The target is a DUF4440 domain-containing protein from Valvatida.

Target sequence: MEGAKAAIEAKKAEWKRHFEENNLKAIGEIYAVDCKLLPHGKPTVHGRHDIPDGLKELRMKGTTSLSWETDELGPMTGNGDVIFELGNYKFLKSDGSSVTEGKHVVIWKKASNGYEMYIDIFNENK

Starting nanobody, numbered sequentially along the chain: QVQLQESGGGLVQAGGSLRLSCAASGNIGSRQSMGWYRQAPGKEREFVAAINSLGMTFYADSVKGRFTISRDNAKNTVYLQMNSLKPEDTAVYYCASNLDEYWGQGTQVTVSS

In silico complex, binder last:
């Protein structure tokens, strides 16, 4: 369990950077091969390969960045192989104003390169 | 602003028991995962036990069956009951929240042979 928070925060920082750079393919590499993305108002996206398509609509709505706030980061196994995250997000325009905000649940799985997002669900507050 | 304060450490003979407490202030406690870590002289800090907001508990293999983590939500306090203590359990014990986001100051546990 030591270092799990730092490893997860590093992956979240990568996610944010890639999104700001409009590199949606690189964001897909943060997810497990057999991941599930559950976007607000859309069907489940299955697998790493389809993550870029699942996020493309956010870019088309003018979002260029995001911020996170973590409510809980907790273990689901004694060895730290599975970590759950509860938190909140804001999708932002380039001027820093909010497009939308909501809450999310992420199930993180330990992998050879740190942690990968296995299940990622987000739901807008409005 | 989050503050965690450990108490209950001390000197105990091998085979004895101690109960550590971690009092939390601010917006943590029952809404966050809480854990205990320890660091012996010259060693890296290691995981001991955790309890998440669902009440699930987790233990390092070295303490399973001897240590019990619990939480009193009314008092915003997490406990570590340590039984059958061994000299190898000698360390500074730290309380932490959300894995390792916030840390207490630590409490010394010394187990004499």
């Amino acid at each position: 369990m030591e270092g799990a928070k730092a490893a997860i925060e590093a992956k979240k920082a990568e996610w944010k950077r890639h999104f700001e750079e409009n590199n949606l393919k690189a964001i897909g590499e943060i997810y497990a091969v057999d991941c599930k993305l559950l976007p607000h108002g859309k069907p489940t996206v299955h697998g790493r390969h389809d993550i870029p398509d699942g996020l493309k609509e956010l870019r088309m709505k003018g979002t260029t960045s995001l911020s996170w706030e973590t409510d809980e980061l907790g273990p689901m196994t004694g060895n730290g192989d599975v970590i759950f995250e509860l938190g909140n997000y804001k999708f932002l325009k380039s001027d820093g104003s909010s497009v939308t905000e909501g809450k999310h649940v992420v199930i993180w799985k330990k992998a050879s390169n740190g942690y990968e997002m296995y299940i990622d669900i987000f739901n807008e507050n409005k | 602003q989050v503050q965690l304060q450990e108490s209950g450490g001390g000197l105990v003979q091998a085979g004895g028991s101690l109960r550590l407490s971690c009092a939390a202030s601010g917006n943590i406690g029952s809404r966050q995962s809480m854990g205990w870590y320890r660091q012996a002289p010259g060693k890296e800090r290691e995981f001991v036990a955790a309890i998440n907001s669902l009440g699930m508990t987790f233990y390092a293999d070295s303490v399973k069956g001897r240590f019990t983590i619990s939480r009193d939500n009314a008092k915003n306090t997490v406990y570590l009951q340590m039984n059958s203590l061994k000299p190898e359990d000698t360390a500074v014990y730290y309380c932490a929240s959300n894995l390792d986001e916030y840390w207490g100051q630590g409490t010394q546990v010394t187990v004499s042979s």

Every structure and outcome here was computed, so all statements about binding are predictions rather than measurements.

## Round 1: Ser53 to Lys

Changing the nanobody's Ser53, in CDR2, to Lys gave a design that badly underperformed the starting baseline in silico. The serine had hydrogen-bonded to the target's Glu72 through both backbone and side chain. With lysine, no reliable pose emerged, suggesting that a long side chain fitted poorly despite its complementary charge.

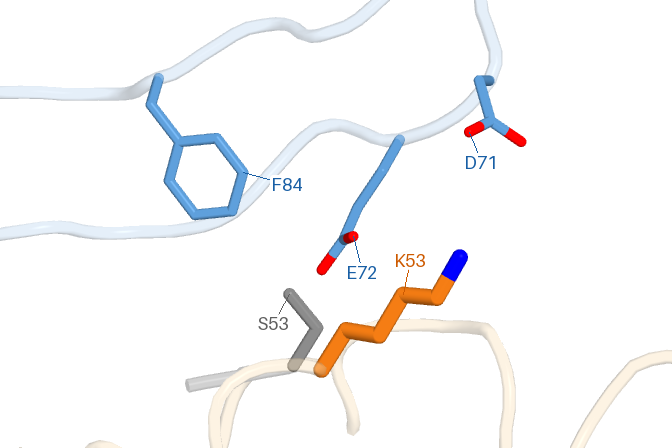
Ser53 to Lys near target Asp71, Glu72 and Phe84, with the old side chain gray, the new one orange and target residues blue. Dashes in these pictures mark polar contacts in a single prediction; only those that persist from model to model count as bonds in the text.

## Round 2: Asp100 to Gln

With Asp100 in CDR3 changed to Gln, the design ran level with the baseline, which stayed in place. Aspartate had grazed the target's Gly3 and Lys5, and glutamine grazed Glu2 and Gly3. Such light contact may explain why removing the charge mattered little.

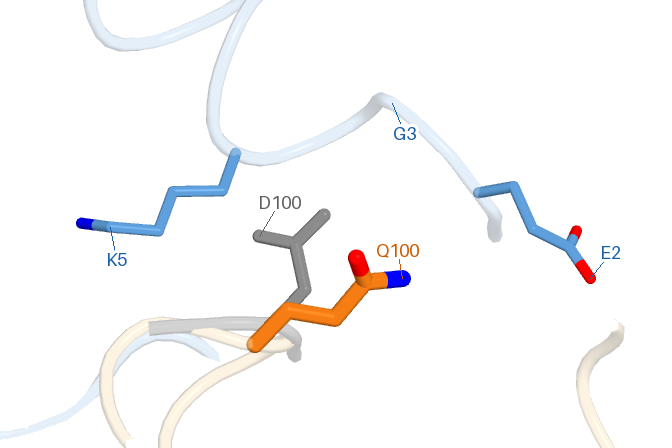
Asp100 to Gln beside target Glu2, Gly3 and Lys5.

## Round 3: Phe58 to Ile

Phe58 to Ile, in CDR2, outperformed the baseline and replaced it. The ring had lain along the target loop from Pro75 to Gly78, whereas isoleucine touched only Met76 and Thr77. The nanobody's framework Phe47 picked up Pro75 and Gly78, and its Arg45 reached target Glu2. The smaller side chain may have let the framework settle closer.

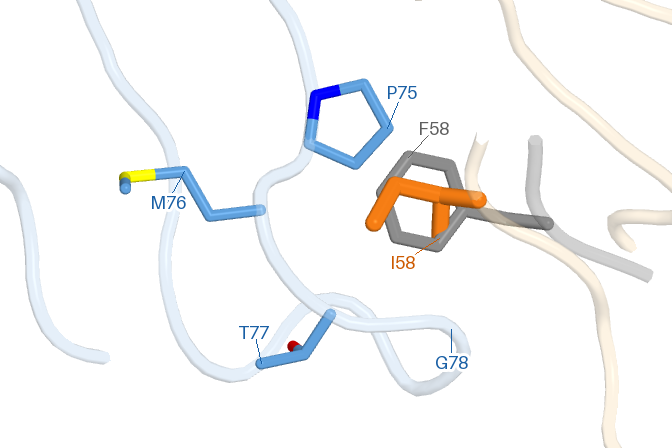
Phe58 to Ile against target Pro75, Met76, Thr77 and Gly78.

## Round 4: Ile58 to Tyr

Changing the new Ile58 to Tyr underperformed by a wide margin. Tyrosine left the target's Met76 and spread over Met1, Pro75 and Thr77 through Gly80. Meanwhile, the nanobody's Arg45 and Trp103 lost target Glu2, and Phe47 lost Pro75. The ring's broader reach apparently came at the framework's expense.

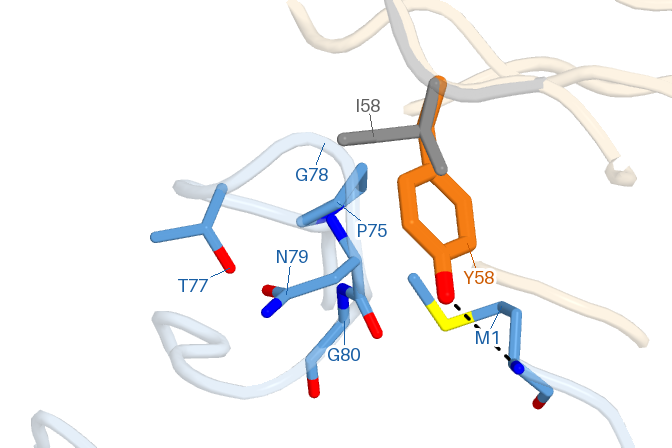
Ile58 to Tyr near target Met1, Pro75 and Thr77 through Gly80, with the old binder laid onto the new pose.

## Round 5: Leu99 to Ser

Leu99 to Ser, in CDR3, underperformed the baseline. Leucine had covered a largely nonpolar target patch of Met1, Ala4, Leu73, Gly74, Pro75 and Ile83. Serine added hydrogen bonds to Lys5 and Leu73 but left most of that patch, and the polar gains probably could not repay the lost hydrophobic burial.

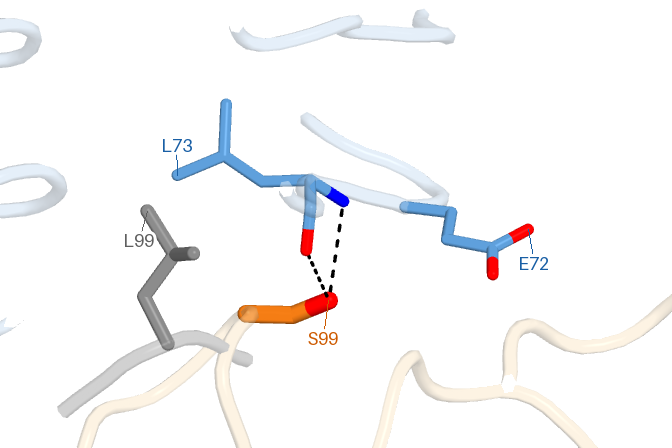
Leu99 to Ser near target Glu72 and Leu73, with the old binder laid onto the new pose.

## Round 6: Ser53 to Val

The design with Ser53 changed to Val also underperformed. Valine kept the backbone hydrogen bond to the target's Glu72 and rested against that residue, but had no hydroxyl for the side-chain bond. A nonpolar group was probably a poorer neighbor for the carboxylate.

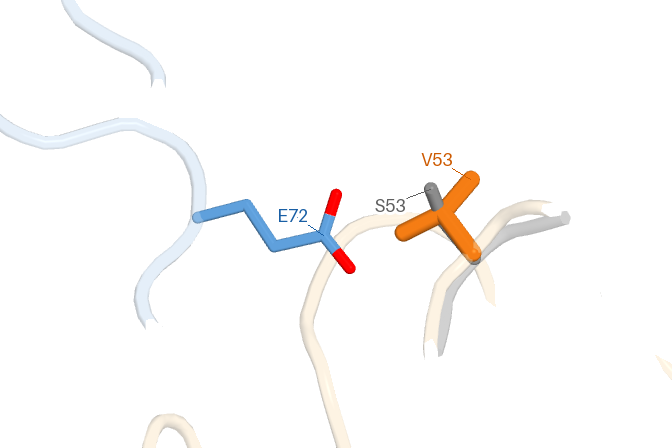
Ser53 to Val next to target Glu72.

## Round 7: Leu99 to Ile

Leu99 to Ile outperformed the baseline in silico and was carried forward. Isoleucine covered the same target patch as leucine, although the backbone hydrogen bond with Leu73 disappeared. The contacts do not explain the gain; branching nearer the backbone may simply have suited this surface.

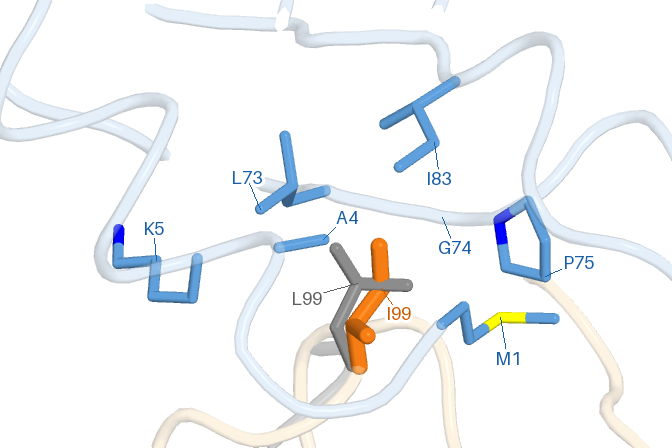
Leu99 to Ile among target Met1, Ala4, Lys5, Leu73, Gly74, Pro75 and Ile83.

## Round 8: Ser53 to Arg

Substituting Arg for Ser53 produced a design that heavily underperformed. Arginine formed a salt bridge with the target's Asp71 and kept the backbone bond to Glu72, but lost serine's side-chain hydrogen bond. As with lysine, a small hydroxyl seemed to suit this acidic spot better than a long, positive side chain.

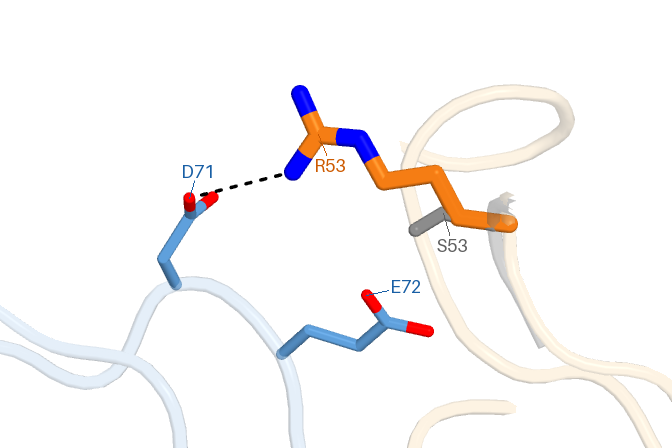
Ser53 to Arg beside target Asp71 and Glu72.

## Round 9: Gly29 to Val, Gln32 to Arg, Asp100 to Ser

Together, Gly29 to Val and Gln32 to Arg in CDR1 and Asp100 to Ser in CDR3 outperformed the baseline, and all three were kept. Position 29 had no stable target contact either way, and position 32 still only brushed the target's Asp71 and Glu72. Asp100 had by now been hydrogen-bonding to the backbone of target Gly3 and Lys5, while serine just skimmed Glu2 and Lys5.

Elsewhere, the nanobody's Tyr37, Phe47 and Met56 gained contact with target Glu2, Pro75 and Met76, respectively. A more positive nanobody might suit these acidic surroundings, but no single substitution could be credited.

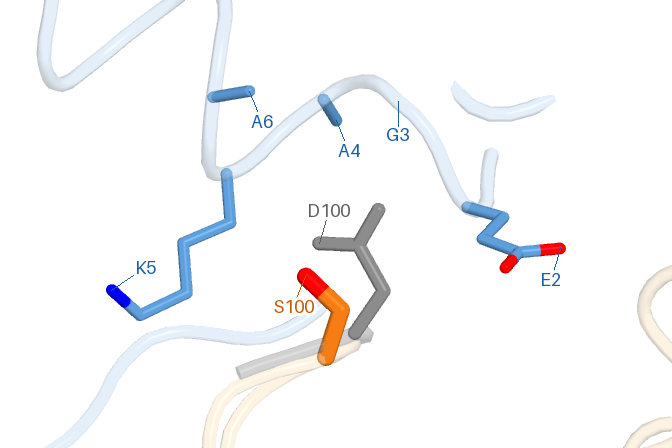
Asp100 to Ser alongside target Glu2 through Ala6.

## Round 10: Ala50 to Leu

Ala50 to Leu, in CDR2, underperformed severely. Both side chains touched the target's Pro75, but with leucine the nanobody's Phe47 lost that proline and Arg45 lost its salt bridge to target Glu2. Despite new hydrogen bonds from nanobody Ser33 and Asn52, the added bulk seemed to wedge the framework away.

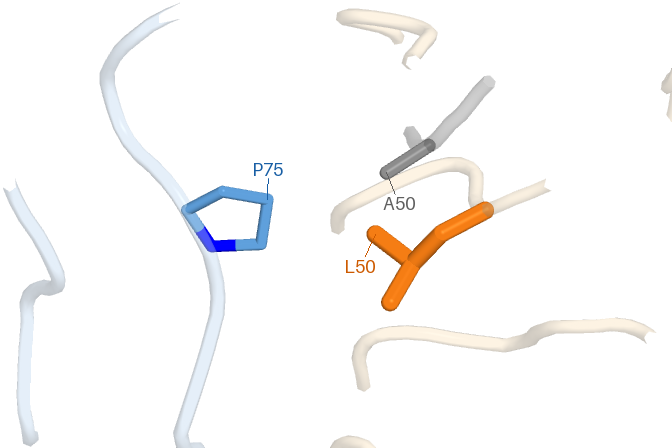
Ala50 to Leu against target Pro75.

## Round 11: Ile99 to Gln

With Ile99 changed to Gln, the design underperformed by a long way. Isoleucine had been touching the target's Glu2, Lys5, Leu73, Gly74 and Ile83, while glutamine reached only Met1 and Leu73. The salt bridge from nanobody Arg45 also broke. Like serine, the polar amide appeared to be a poor match for this greasy patch.

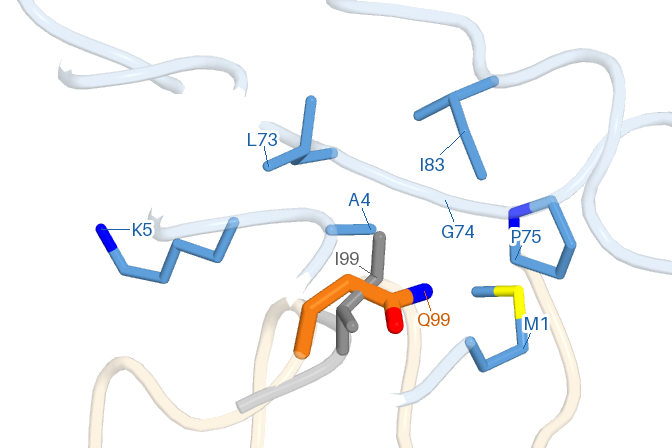
Ile99 to Gln among target Met1, Ala4, Lys5, Leu73, Gly74, Pro75 and Ile83.

## Round 12: Asn98 to Asp

Asn98 to Asp, in CDR3, underperformed the baseline. Asparagine had hydrogen-bonded to the target backbone at Asp71 and Leu73, and aspartate kept only the Leu73 bond. Although similar in shape, aspartate cannot donate a side-chain hydrogen bond, and its negative charge was probably unwelcome beside target Asp71 and Glu72.

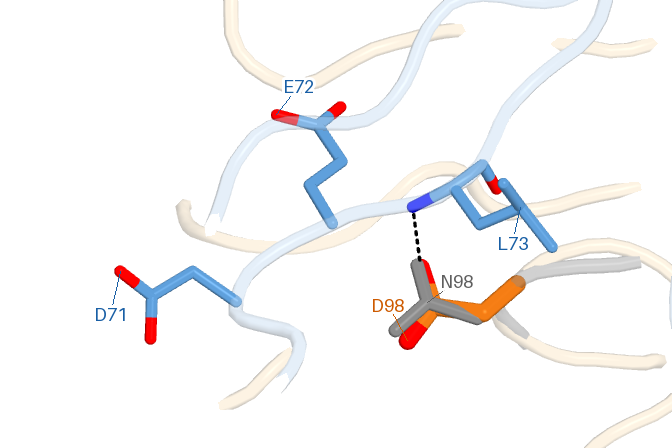
Asn98 to Asp along target Asp71, Glu72 and Leu73.

## Round 13: Arg32 to Tyr, Ile58 to Phe, Ile99 to Leu

Combining Arg32 to Tyr, Ile58 to Phe and Ile99 to Leu underperformed the baseline sharply. Tyrosine settled against the target's Asp71, phenylalanine again spanned Pro75 to Gly78, and leucine traded Glu2 and Lys5 for Met1. The nanobody's Tyr37 and Arg45 lost packing contacts with the target's N-terminus. Undoing two earlier gains plausibly contributed, though tyrosine's share could not be separated.

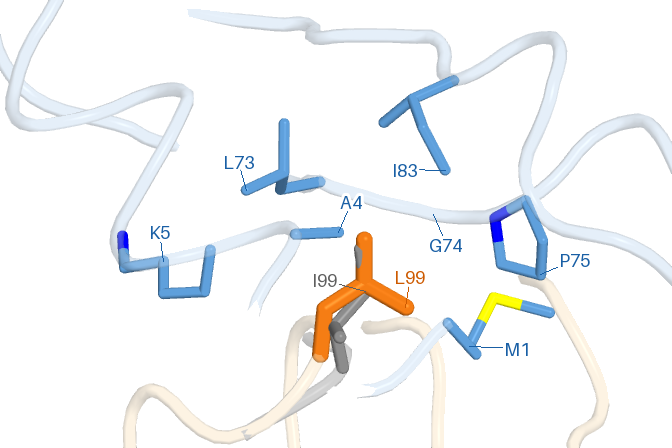
Ile99 to Leu among target Met1, Ala4, Lys5, Leu73, Gly74, Pro75 and Ile83.

## Round 14: Ser33 to Glu, Ile58 to Val, Asn98 to His

Ser33 to Glu in CDR1, joined by Ile58 to Val and Asn98 to His, greatly underperformed. The complex could not be modelled with confidence. Ser33's backbone had bonded to the target's Glu72, so a glutamate there may have been repelled. Disturbing Asn98's hydrogen bonds or trimming Ile58 could also have been responsible.

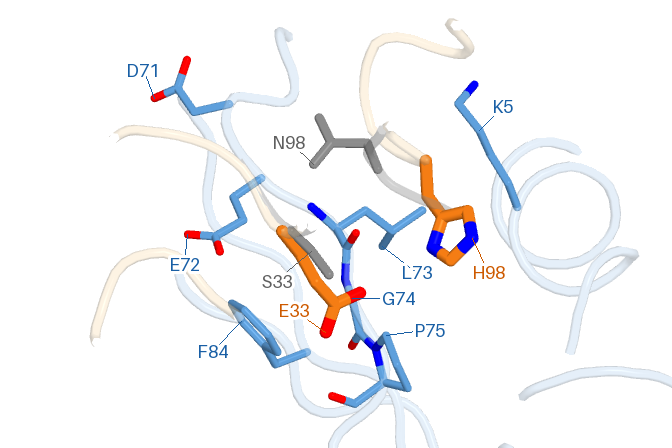
Asn98 to His and Ser33 to Glu near target Asp71 through Pro75, with the variant laid onto the earlier design's pose.

## Round 15: Asn98 to Val

On its own, Asn98 to Val underperformed drastically in silico. No dependable pose remained to inspect. Valine's side chain cannot hydrogen-bond, which supported the idea that asparagine's amide helped anchor CDR3 to the target strand at Asp71 and Leu73.

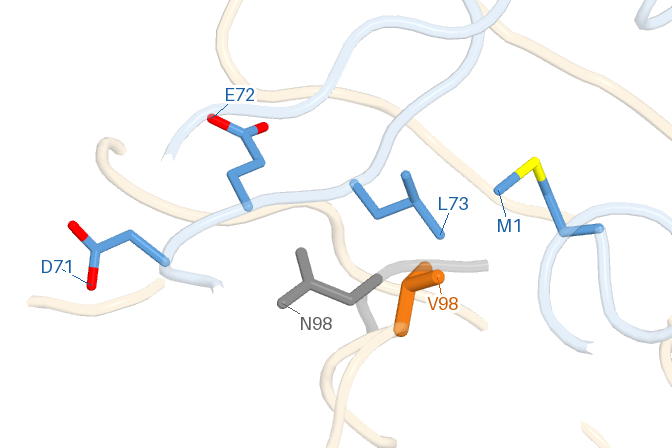
Asn98 to Val near target Met1, Asp71, Glu72 and Leu73.

## Round 16: Arg32 to Thr, Ile99 to Leu, Glu101 to Pro

A design carrying Arg32 to Thr, Ile99 to Leu and Glu101 to Pro underperformed by a large margin, and its placement was uncertain. Arg32 had only skimmed the target, but Ile99 had covered the nonpolar patch and Glu101 had leaned on target Lys5. Proline may have distorted CDR3, although its effect was not isolated.

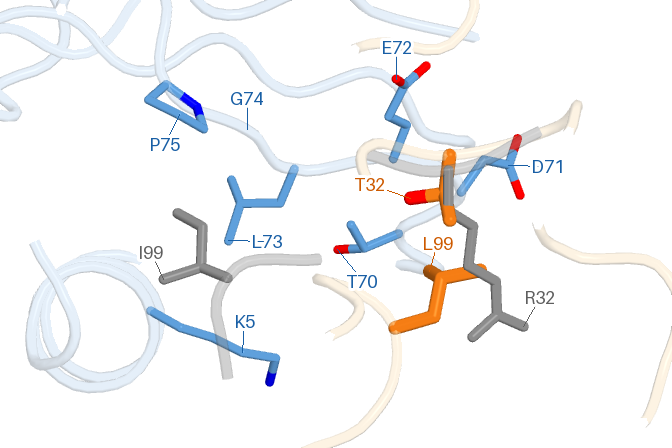
Ile99 to Leu and Arg32 to Thr near target Lys5 and Thr70 through Pro75, with the variant laid onto the earlier design's pose.

## Round 17: Ser53 to Ala, Asn98 to Glu, Glu101 to Asp

Ser53 to Ala, Asn98 to Glu and Glu101 to Asp together underperformed badly, yielding no convincing pose. The set removed the hydroxyl bonded to the target's Glu72, put an acid beside the acidic strand and shortened the side chain facing target Lys5. Earlier rounds made the first two changes plausible causes, without distinguishing between them.

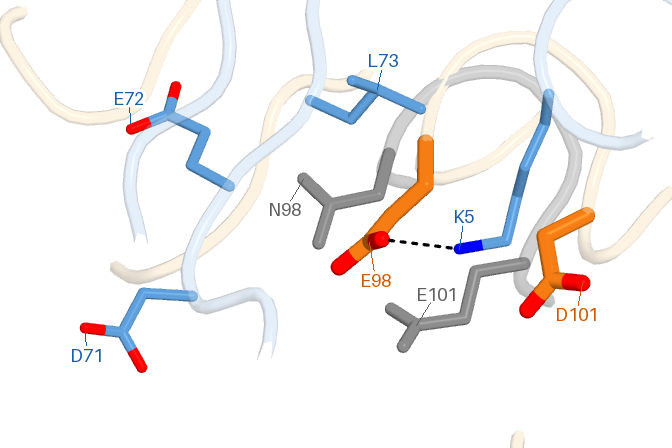
Asn98 to Glu and Glu101 to Asp near target Lys5, Asp71, Glu72 and Leu73.

## Round 18: Ser100 to Asn

Ser100 to Asn underperformed the baseline. Where serine had made only glancing contact, asparagine hydrogen-bonded to the backbone of target Glu2 and pressed against Lys5. However, the nanobody's Tyr37 lost Glu2 and its Glu101 lost Lys5, so the new contacts may merely have displaced useful ones.

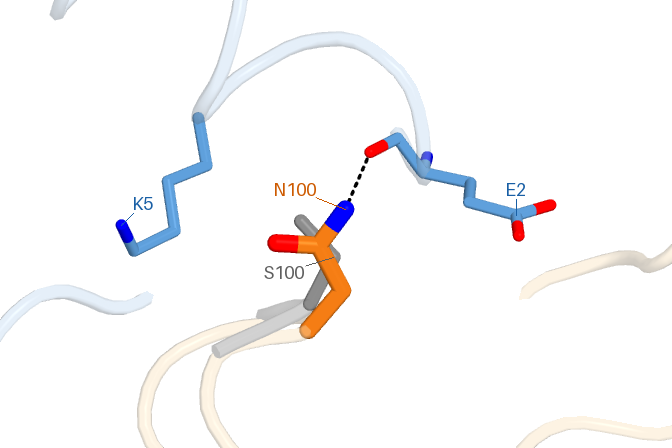
Ser100 to Asn beside target Glu2 and Lys5.

## What the predictions favor

The best design came from round 9 and carried Gly29 to Val, Gln32 to Arg, Phe58 to Ile, Leu99 to Ile and Asp100 to Ser. It far outperformed the starting nanobody in silico, with a confidently predicted interface.

Final sequence: QVQLQESGGGLVQAGGSLRLSCAASGNIVSRRSMGWYRQAPGKEREFVAAINSLGMTIYADSVKGRFTISRDNAKNTVYLQMNSLKPEDTAVYYCASNISEYWGQGTQVTVSS

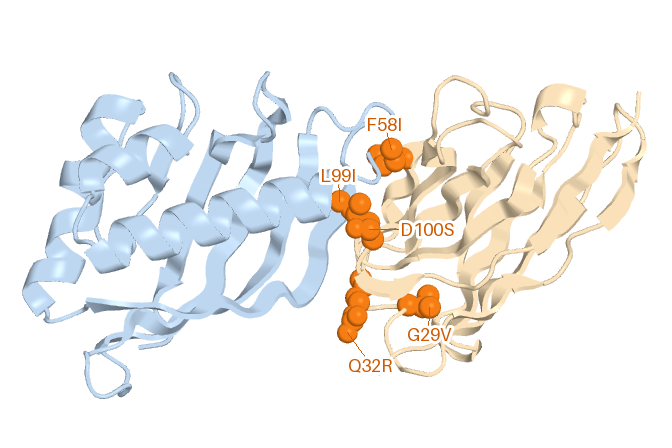
The whole final complex, with the target pale blue, the binder pale orange and side chains that differ from the start as orange spheres.

Along the target's Asp71 to Leu73 strand, the predictions favored compact, neutral hydrogen-bonding residues: the nanobody's Ser53 and Asn98, supported by the backbone of Ser33. The patch around target Leu73, Gly74 and Ile83 called for a hydrophobic side chain at nanobody position 99, with Ile the best tried. Against target Pro75 to Thr77, a small Ala50 and an aliphatic Ile58 seemed to leave room for the framework. There, Tyr37, Arg45, Phe47 and Trp103 held the target's N-terminus, with Arg45 forming a salt bridge to Glu2.

The modelled outcomes argued against long cations or valine at nanobody position 53, an acid or valine at 98, polar residues at 99, and extra bulk at 50 or 58. New contacts that cost the framework its hold on the target's N-terminus were usually a poor trade.